# Nanobody substitutions against a pyridoxamine 5'-phosphate oxidase family protein

The target is a pyridoxamine 5'-phosphate oxidase family protein from Natrialbaceae.

Target sequence: MPPEFTESETELSHEACEEILRDRGTGVLSLASGDEAYAVPISFGYAGETETVYVSFLGYSADSEKVAFAEDTSRASLVTYDVRGKFDWTSVVVRGPIREIDDDEWDGLVDAIEDNAWYPSLFSTSDPQGKLRGFALTVEELSGLEDDSGA

Starting nanobody, numbered sequentially along the chain: QVQLVESGGGLVQAGGSLTLSCVASGRRVIFLEMGWFRQAPGKEREFVAAINSFGGITNYADSVKGRFTISRDDAKNTVYLQMNSLKPEETAVYYCAAGYSVDDVDDPDDYKYWGQGTQVTVSS

This is the structural model for those sequences.
């Protein structure tokens, strides 16, 4: 095979995907309401012991679009990826149910988010009426791909 | 594992001013709803002021509105209560409180973490 563009990628192990989730703290969360998709860049934390991804939103009452979609979504996905070059990239996809956290989960959520490499930027919304809302995405499916042939 | 330490209390004459400070550790205040409560001898703990996790929303008890100001300095991880035109009936122990996503800002049961308090005494 003279071209290398067809078979250079490999599947990541479950453990490798978890390492990426622990090391990275930004990604894209995909939510749905019926047929309407809503995707947002987010900061996240990963709690490996419970296989849970934590995110937080600035929610202004019940009319925040992010919060409304998160409440209507039964099964969400999160993508985190790093593209360093054409043959040097990594991607991880998480899929599972998403729910708003209980009050006693806040310490764990903030611990997970503060543990990543990114400073928790609370999602550049200037909502002075806003209140922080926390969500948990349970990892039911975890898959990853990489290409490190050009590294 | 949030710890709150108040300071700035003391004796002041009626009409005077004090600034209380609450230094948080173990958590950045950008994640916390913060409040000030006070308790006079023989009375129930009462709400004074609150500030939300982003610092844009403040709430005050009617008895202090216009005289007290709550504020925060995220870089110092500190919340302040500026108290002006103090009255003798405001003699109390002042407590800093914190919680996540507090629904009822004037309900002390909504706040998970509490400081040990600082005494404010207003002499007539």
């Amino acid at each position: 095979m003279p071209p290398e563009f067809t078979e250079s990628e490999t599947e990541l192990s479950h453990e490798a995907c978890e390492e990426i989730l622990r090391d990275r703290g930004t990604g894209v969360l995909s939510l749905a309401s019926g047929d309407e998709a809503y995707a947002v860049p987010i900061s996240f934390g990963y709690a490996g012991e419970t296989e849970t991804v934590y995110v937080s939103f600035l929610g202004y009452s019940a009319d925040s679009e992010k919060v409304a979609f998160a409440e209507d979504t039964s099964r969400a996905s999160l993508v985190t990826y790093d593209v360093r070059g054409k043959f040097d990239w990594t991607s991880v996809v998480v899929r599972g149910p998403i729910r708003e956290i209980d009050d006693d989960e806040w310490d764990g959520l903030v611990d997970a988010i503060e543990d990543n490499a990114w400073y928790p930027s609370l999602f550049s919304t200037s909502d002075p009426q806003g209140k922080l809302r926390g969500f948990a995405l349970t990892v039911e499916e975890l898959s990853g791909l990489e290409d490190d042939s050009g590294a | 594992q949030v710890q709150l330490v108040e300071s700035g209390g003391g004796l002041v004459q009626a009409g005077g001013s004090l600034t209380l400070s609450c230094v948080a550790s173990g958590r950045r205040v950008i994640f916390l709803e913060m409040g000030w409560f006070r308790q006079a001898p023989g009375k129930e703990r009462e709400f004074v002021a609150a500030i939300n996790s982003f610092g844009g929303i403040t709430n005050y008890a009617d008895s202090v509105k216009g005289r007290f100001t709550i504020s925060r300095d995220d870089a110092k991880n500190t919340v302040y209560l500026q108290m002006n035109s103090l009255k003798p009936e405001e003699t109390a122990v002042y407590y800093c409180a914190a919680g996540y996503s507090v629904d009822d800002v004037d309900d002390p049961d909504d706040y998970k973490y509490w400081g040990q308090g600082t005494q404010v005494t207003v002499s007539s």

All structures and binding effects described here are computed predictions, not measurements.

## The target's acidic helix and P128–K131 loop

Is the binder's R27A+D103N variant predicted to bind more tightly than the starting design?

Result: No; predicted binding is far weaker, and the variant is dropped. In CDR1, R27 forms salt bridges with target D107, D111 and E114 and packs against V110. In CDR3, D103 pairs with target K131. Both charges disappear, a plausible cause, but the variant has no reliable modelled placement to inspect.

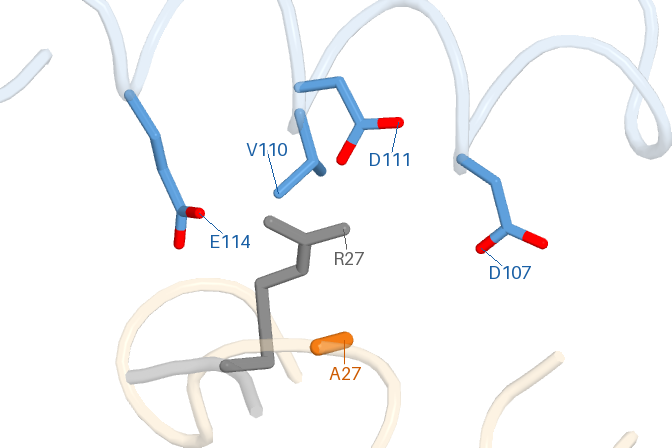
R27A beside target D107, V110, D111 and E114, with the old side chain gray, the new one orange and target residues blue. Here and below, any dashes link polar atoms that lie close in one sampled model; a bond that most other predictions lack is treated as absent in the text.

Is I57F+V102T a predicted upgrade?

Result: Yes, an upgrade, and it becomes the working design. In CDR2, I57 rests against target Q129, while the broader phenylalanine also reaches P128. In CDR3, V102 makes a backbone hydrogen bond to target K131, which threonine only grazes. Aromatic packing on proline may explain the gain, though neither substitution is tested alone.

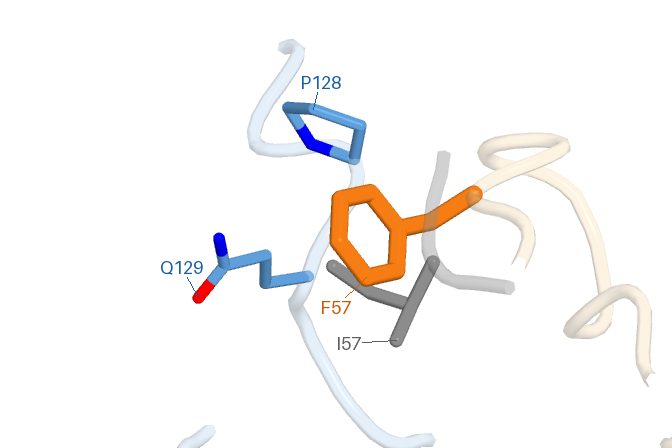
I57F beside target P128 and Q129.

Would R27N+G55L hurt the binder's modelled grip?

Result: Yes, severely, so it is discarded. No dependable arrangement of the complex emerges. Asparagine is too short and lacks the charge to reproduce R27's three salt bridges. Leucine also adds bulk in CDR2, where G55 just brushes target P128. Either could contribute.

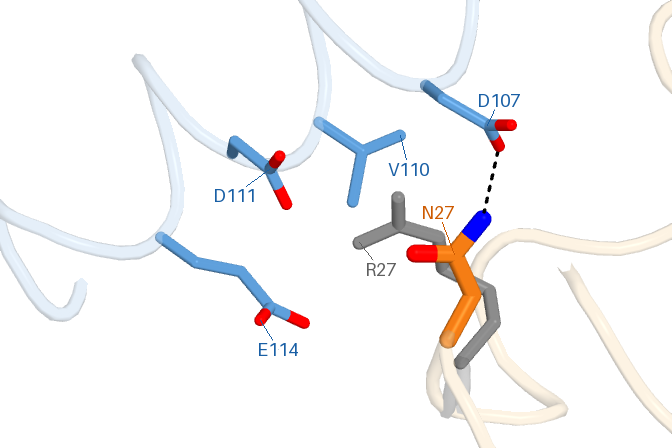
R27N with target D107, V110, D111 and E114.

Is T102N+D103N expected to bind more tightly than the working design?

Result: No, predicted binding is essentially unchanged, and the working design stays. N102 restores the backbone hydrogen bond to target K131, while N103 replaces the salt bridge to that lysine with a hydrogen bond. The charge at 103 seems dispensable here, which points toward R27A as the costlier half of R27A+D103N.

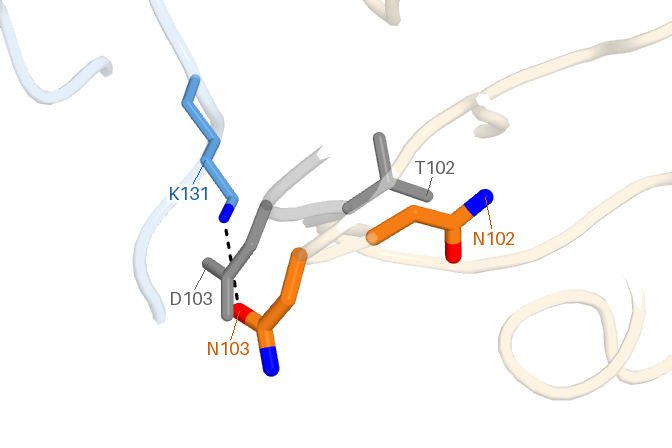
D103N and T102N next to target K131.

Does S53G+S101G compute as an upgrade?

Result: No, a downgrade, and it is not kept. In CDR3, S101 packs against target W106 and hydrogen-bonds to the L132 backbone; glycine leaves only glancing contacts. In CDR2, position 53 loses its faint touch on target L132. Two added glycines may also loosen the loops.

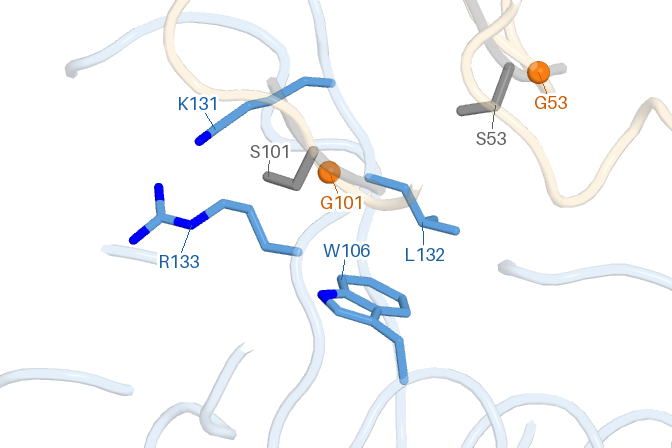
S101G and S53G near target W106, K131 and L132.

## The target's helix face from W106 to E114

Would G55N+Y100F be expected to hurt the binder's grip?

Result: Yes, predicted binding falls sharply, and the variant is rejected. In CDR3, Y100 lies against target W106, D107 and V110 and hydrogen-bonds to D107. Phenylalanine keeps the ring but lacks the hydroxyl, while asparagine adds a side chain at 55, near target P128. With the docking uncertain, their effects cannot be separated.

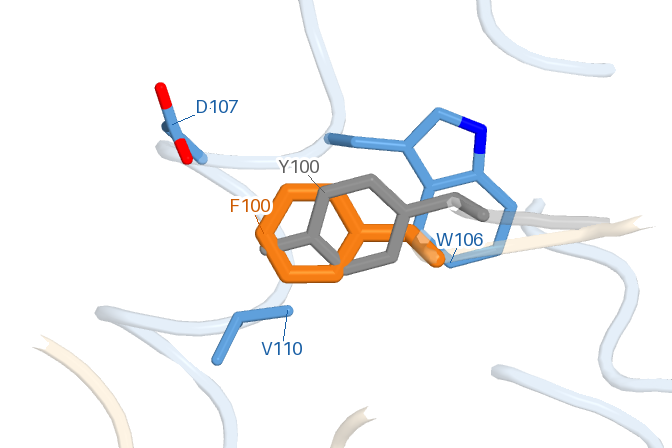
Y100F beside target W106, D107 and V110.

Is S53N+Y100S predicted to bind more tightly than the working design?

Result: No; it is predicted to bind far more weakly and is dropped. The complex has no trustworthy geometry. Serine offers a hydroxyl but neither tyrosine's reach nor its packing surface against the target helix. The larger asparagine at 53, close to target L132, may add to the cost.

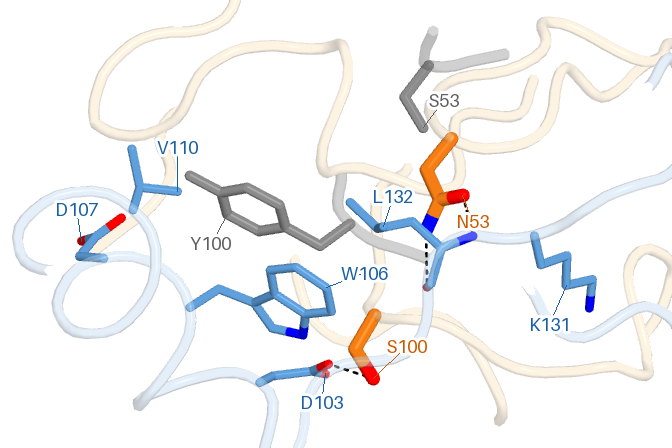
Y100S and S53N with target W106, D107, V110, K131 and L132.

Is G55D+Y100D a modelled upgrade?

Result: No, a major downgrade, and the working design stands. The binder finds no convincing position. Aspartate at 100 removes the ring and would put a negative charge near target D107, so repulsion is plausible. G55D adds another charge where glycine skims target P128.

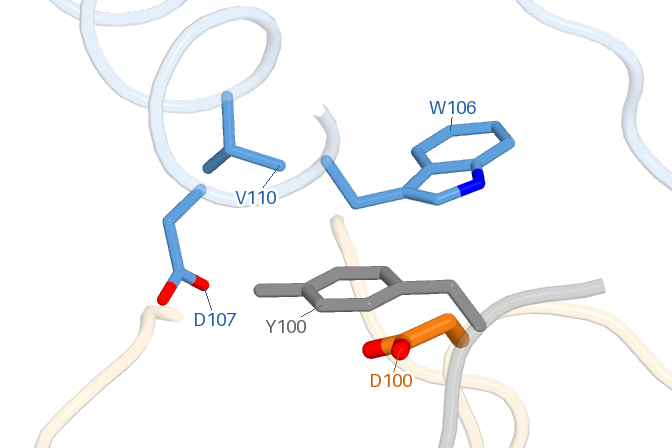
Y100D near target W106, D107 and V110.

Would R27S+R28L hurt the predicted grip?

Result: Yes, it would weaken it greatly, so it is set aside. R27 bridges three target carboxylates, and its CDR1 neighbour R28 packs and pairs with target E114. Serine and leucine strip both positive charges, probably spoiling the match with the acidic helix, although no clear binding mode is available to confirm this.

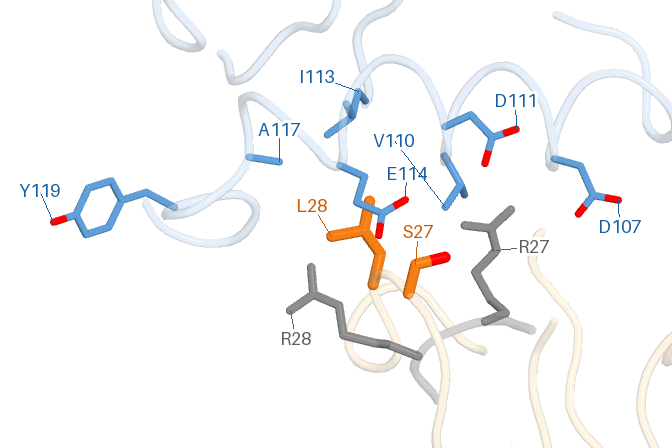
R27S and R28L facing target D107, V110, D111 and E114.

Does G55P+Y100F bind more tightly than the working design in the model?

Result: No; modelled binding is much weaker, and the pair is discarded. Its placement is unresolved. Y100's hydrogen bond to target D107 again loses its hydroxyl, while proline restricts the CDR2 backbone near target P128. Both Y100F variants also replace G55, so the hydroxyl's importance remains an inference.

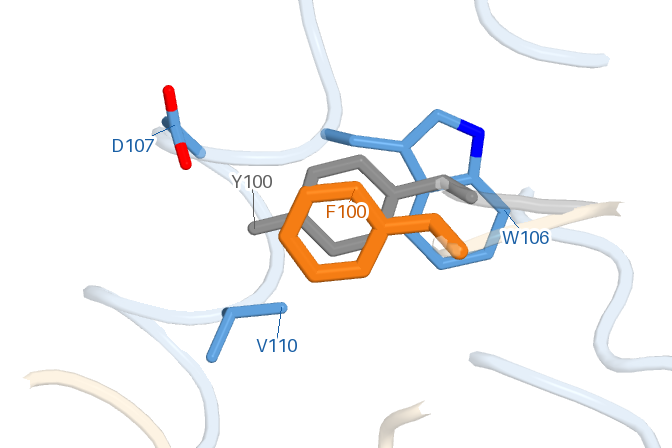
Y100F against target W106, D107 and V110.

## The target's L132 patch and its surroundings

Is R28T+F54I an expected upgrade?

Result: No, a downgrade, and it is not carried forward. T28 exchanges arginine's packing and salt bridge with target E114 for a backbone hydrogen bond. In CDR2, F54 covers target Y119, P120 and L132, whereas isoleucine meets L58 and L132. Binder F31 gains contact with target I113, apparently too little to offset the lost ring and charge.

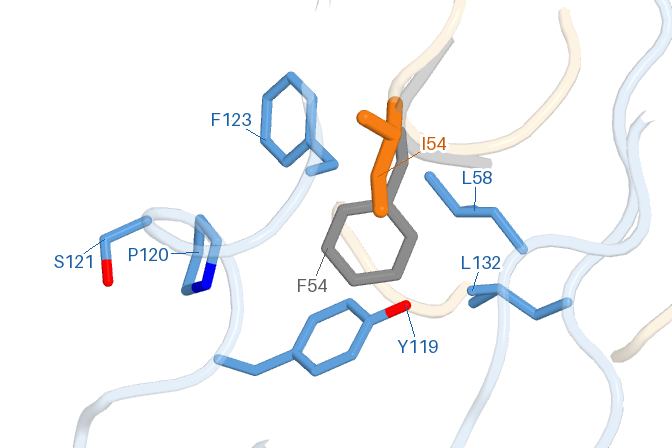
F54I among target L58, Y119, P120 and L132.

Would N52S+F57A hurt the computed grip?

Result: No, predicted binding holds steady, and the working design is retained. In CDR2, N52 hydrogen-bonds to the backbone of target P128 and G130; serine merely skims P128. A57 keeps contact with target P128 but loses Q129, while binder I30 gains packing on target Y119. These CDR2 contacts seem negotiable, and a ring at 57 is apparently not essential.

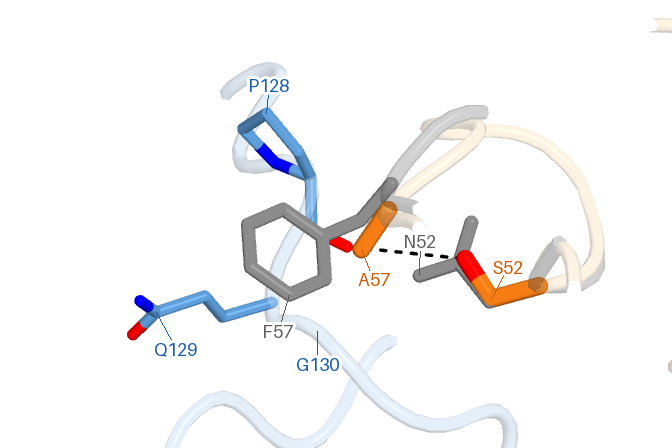
F57A and N52S along target P128, Q129 and G130.

Is G55S+S101N predicted to bind more tightly than the working design?

Result: No, expected binding is about the same, and neither substitution is adopted. S55 lightly touches target P128 and G130, and binder N52 loses its bond to P128. N101 gives up serine's hydrogen bond to target L132 but still packs on W106, suggesting that packing matters more here. Position 55 can evidently accept serine in this pairing.

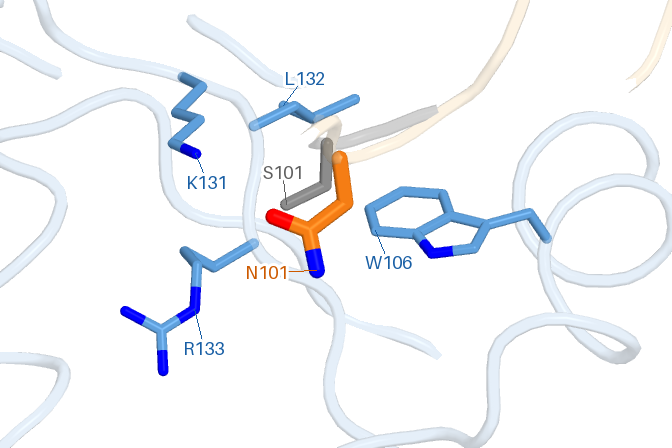
S101N near target W106, K131 and L132.

Is R28K+F31W a predicted upgrade?

Result: Yes, an upgrade, and it becomes the working design. In CDR1, F31 packs against target V110, E114 and P120. Tryptophan keeps these, reaches I113 and L132, and hydrogen-bonds to E114. Binder I30 also gains contact with target Y119. K28 loses arginine's salt bridge and scarcely meets target E114, so the larger ring is the likelier, though unisolated, source of the gain.

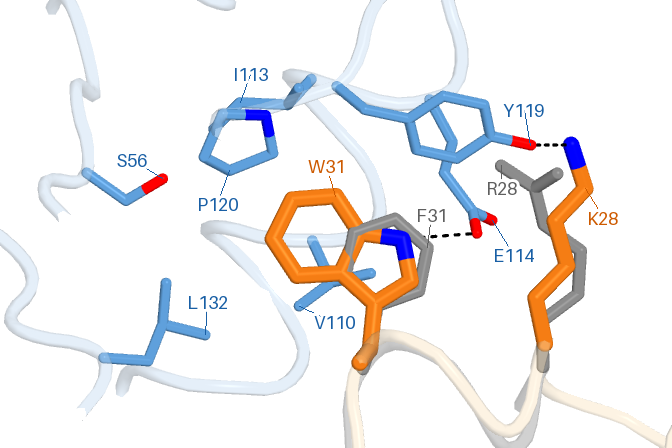
F31W and R28K with target V110, I113, E114, P120 and L132.

## The target's helix and the loop leading into L132

Would E33D+Y100R hurt the binder's modelled grip?

Result: Yes, badly, and it is rejected. Position 33 in CDR1 makes no lasting target contact either way. R100 packs on target W106 and forms a salt bridge with D107, but loses tyrosine's packing on D107 and V110. Binder S101, T102 and Y113 lose contacts with target W106, K131 and D107, respectively, although binder W31 gains L109. A complementary charge seems unable to replace the ring's support for CDR3.

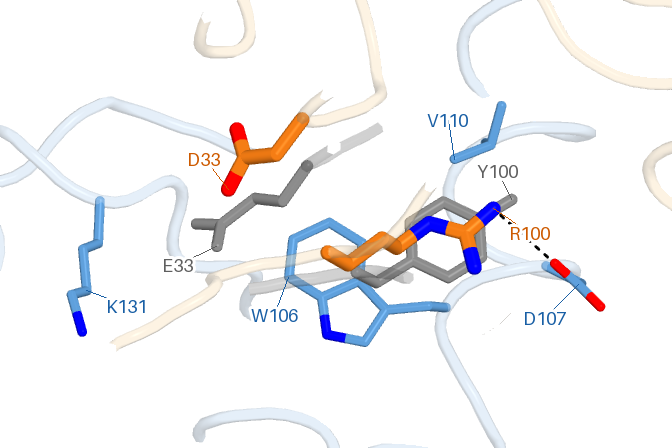
Y100R and E33D with target W106, D107, V110 and K131.

Is K28T+S53G expected to bind more tightly than the working design?

Result: No; predicted binding is weaker, and the variant is dropped. Threonine, like lysine, only grazes target E114. G53 loses a faint contact with target L132, and binder W31 gains packing on target L109. These contacts explain little; lost positive charge or extra CDR2 flexibility might be responsible.

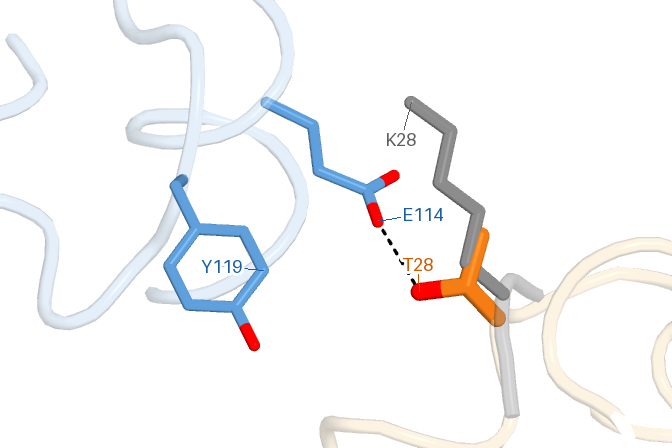
K28T beside target E114 and Y119.

Does N52R+G99V compute as an upgrade?

Result: Yes, an upgrade, and it becomes the working design. N52 hydrogen-bonds to the target's P128 backbone; the longer arginine bonds to the Q129 backbone and lies along G130 and K131. Binder D103 gains packing on target K131, while binder T102 loses its bond there and binder I30 and F54 leave target Y119. Position 99 has no steady target contact before or after, but valine might stiffen CDR3, so either substitution could help.

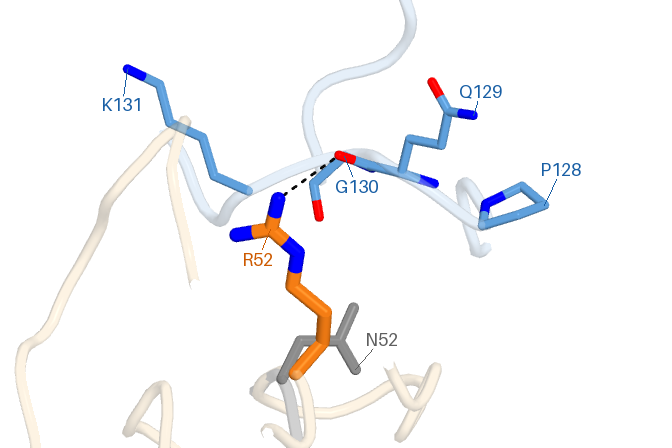
N52R along target P128, Q129, G130 and K131.

Would S53V+F57Y hurt the predicted grip?

Result: Yes, it would weaken it, so the working design stays. V53 packs on target L132, which serine only brushes, and Y57 keeps phenylalanine's contact with target P128. Binder R27 gains a bond to the target's D107 backbone. However, binder R52 loses its hold on target Q129 and G130, and binder K28 its packing on E114. Added CDR2 bulk may displace useful neighbours.

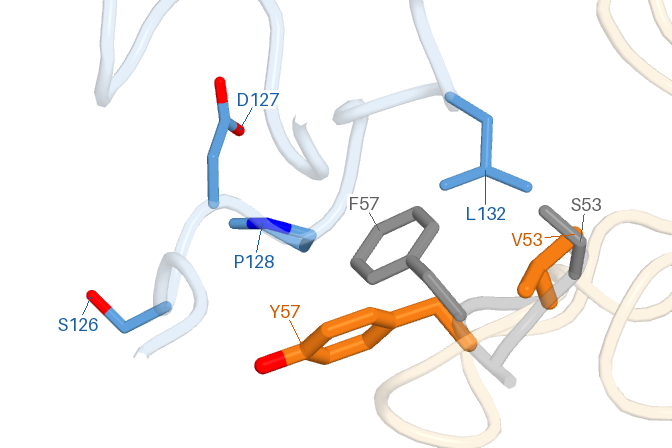
F57Y and S53V near target S126, D127, P128 and L132.

## What the target wants

The best design carries I57F+V102T+R28K+F31W+N52R+G99V. It is predicted to bind far better than the start, with a confidently modelled interface.

Final sequence: QVQLVESGGGLVQAGGSLTLSCVASGRKVIWLEMGWFRQAPGKEREFVAAIRSFGGFTNYADSVKGRFTISRDDAKNTVYLQMNSLKPEETAVYYCAAVYSTDDVDDPDDYKYWGQGTQVTVSS

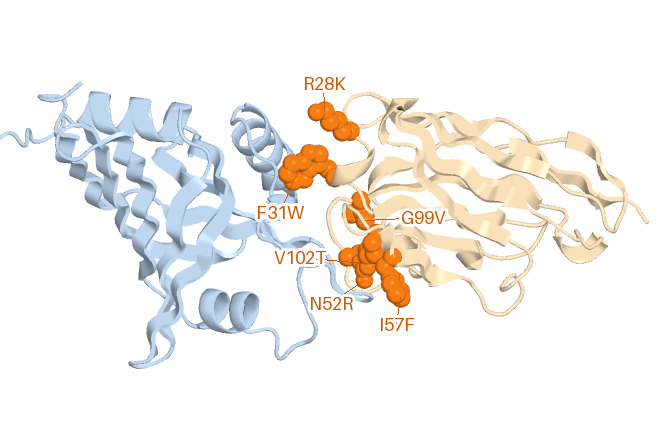
The whole final complex, with the target pale blue, the binder pale orange and side chains that differ from the start as orange spheres.

On the target's acidic helix, the predictions favor arginine at binder position 27, spanning D107, D111 and E114, and tyrosine at 100, combining packing on W106 and V110 with a hydrogen bond to D107. Every variant replacing either fares far worse, though always with a second substitution.

On the hydrophobic patch, they favor large aromatics: binder W31 against target L109, V110, I113, P120 and L132, and binder F54 against target L58, P120 and L132. A positive residue at 28 appears to suit target E114.

Along the target's P128–K131 loop, they favor a long arginine at 52, paired with V99, and allow more latitude at 57, 102 and 103. Position 101 appears to need a side chain that reaches target W106.

The predictions argue against stripping positive charge from CDR1, replacing Y100 even with another aromatic or a complementary charge, changing S53, or putting anything larger than serine at 55.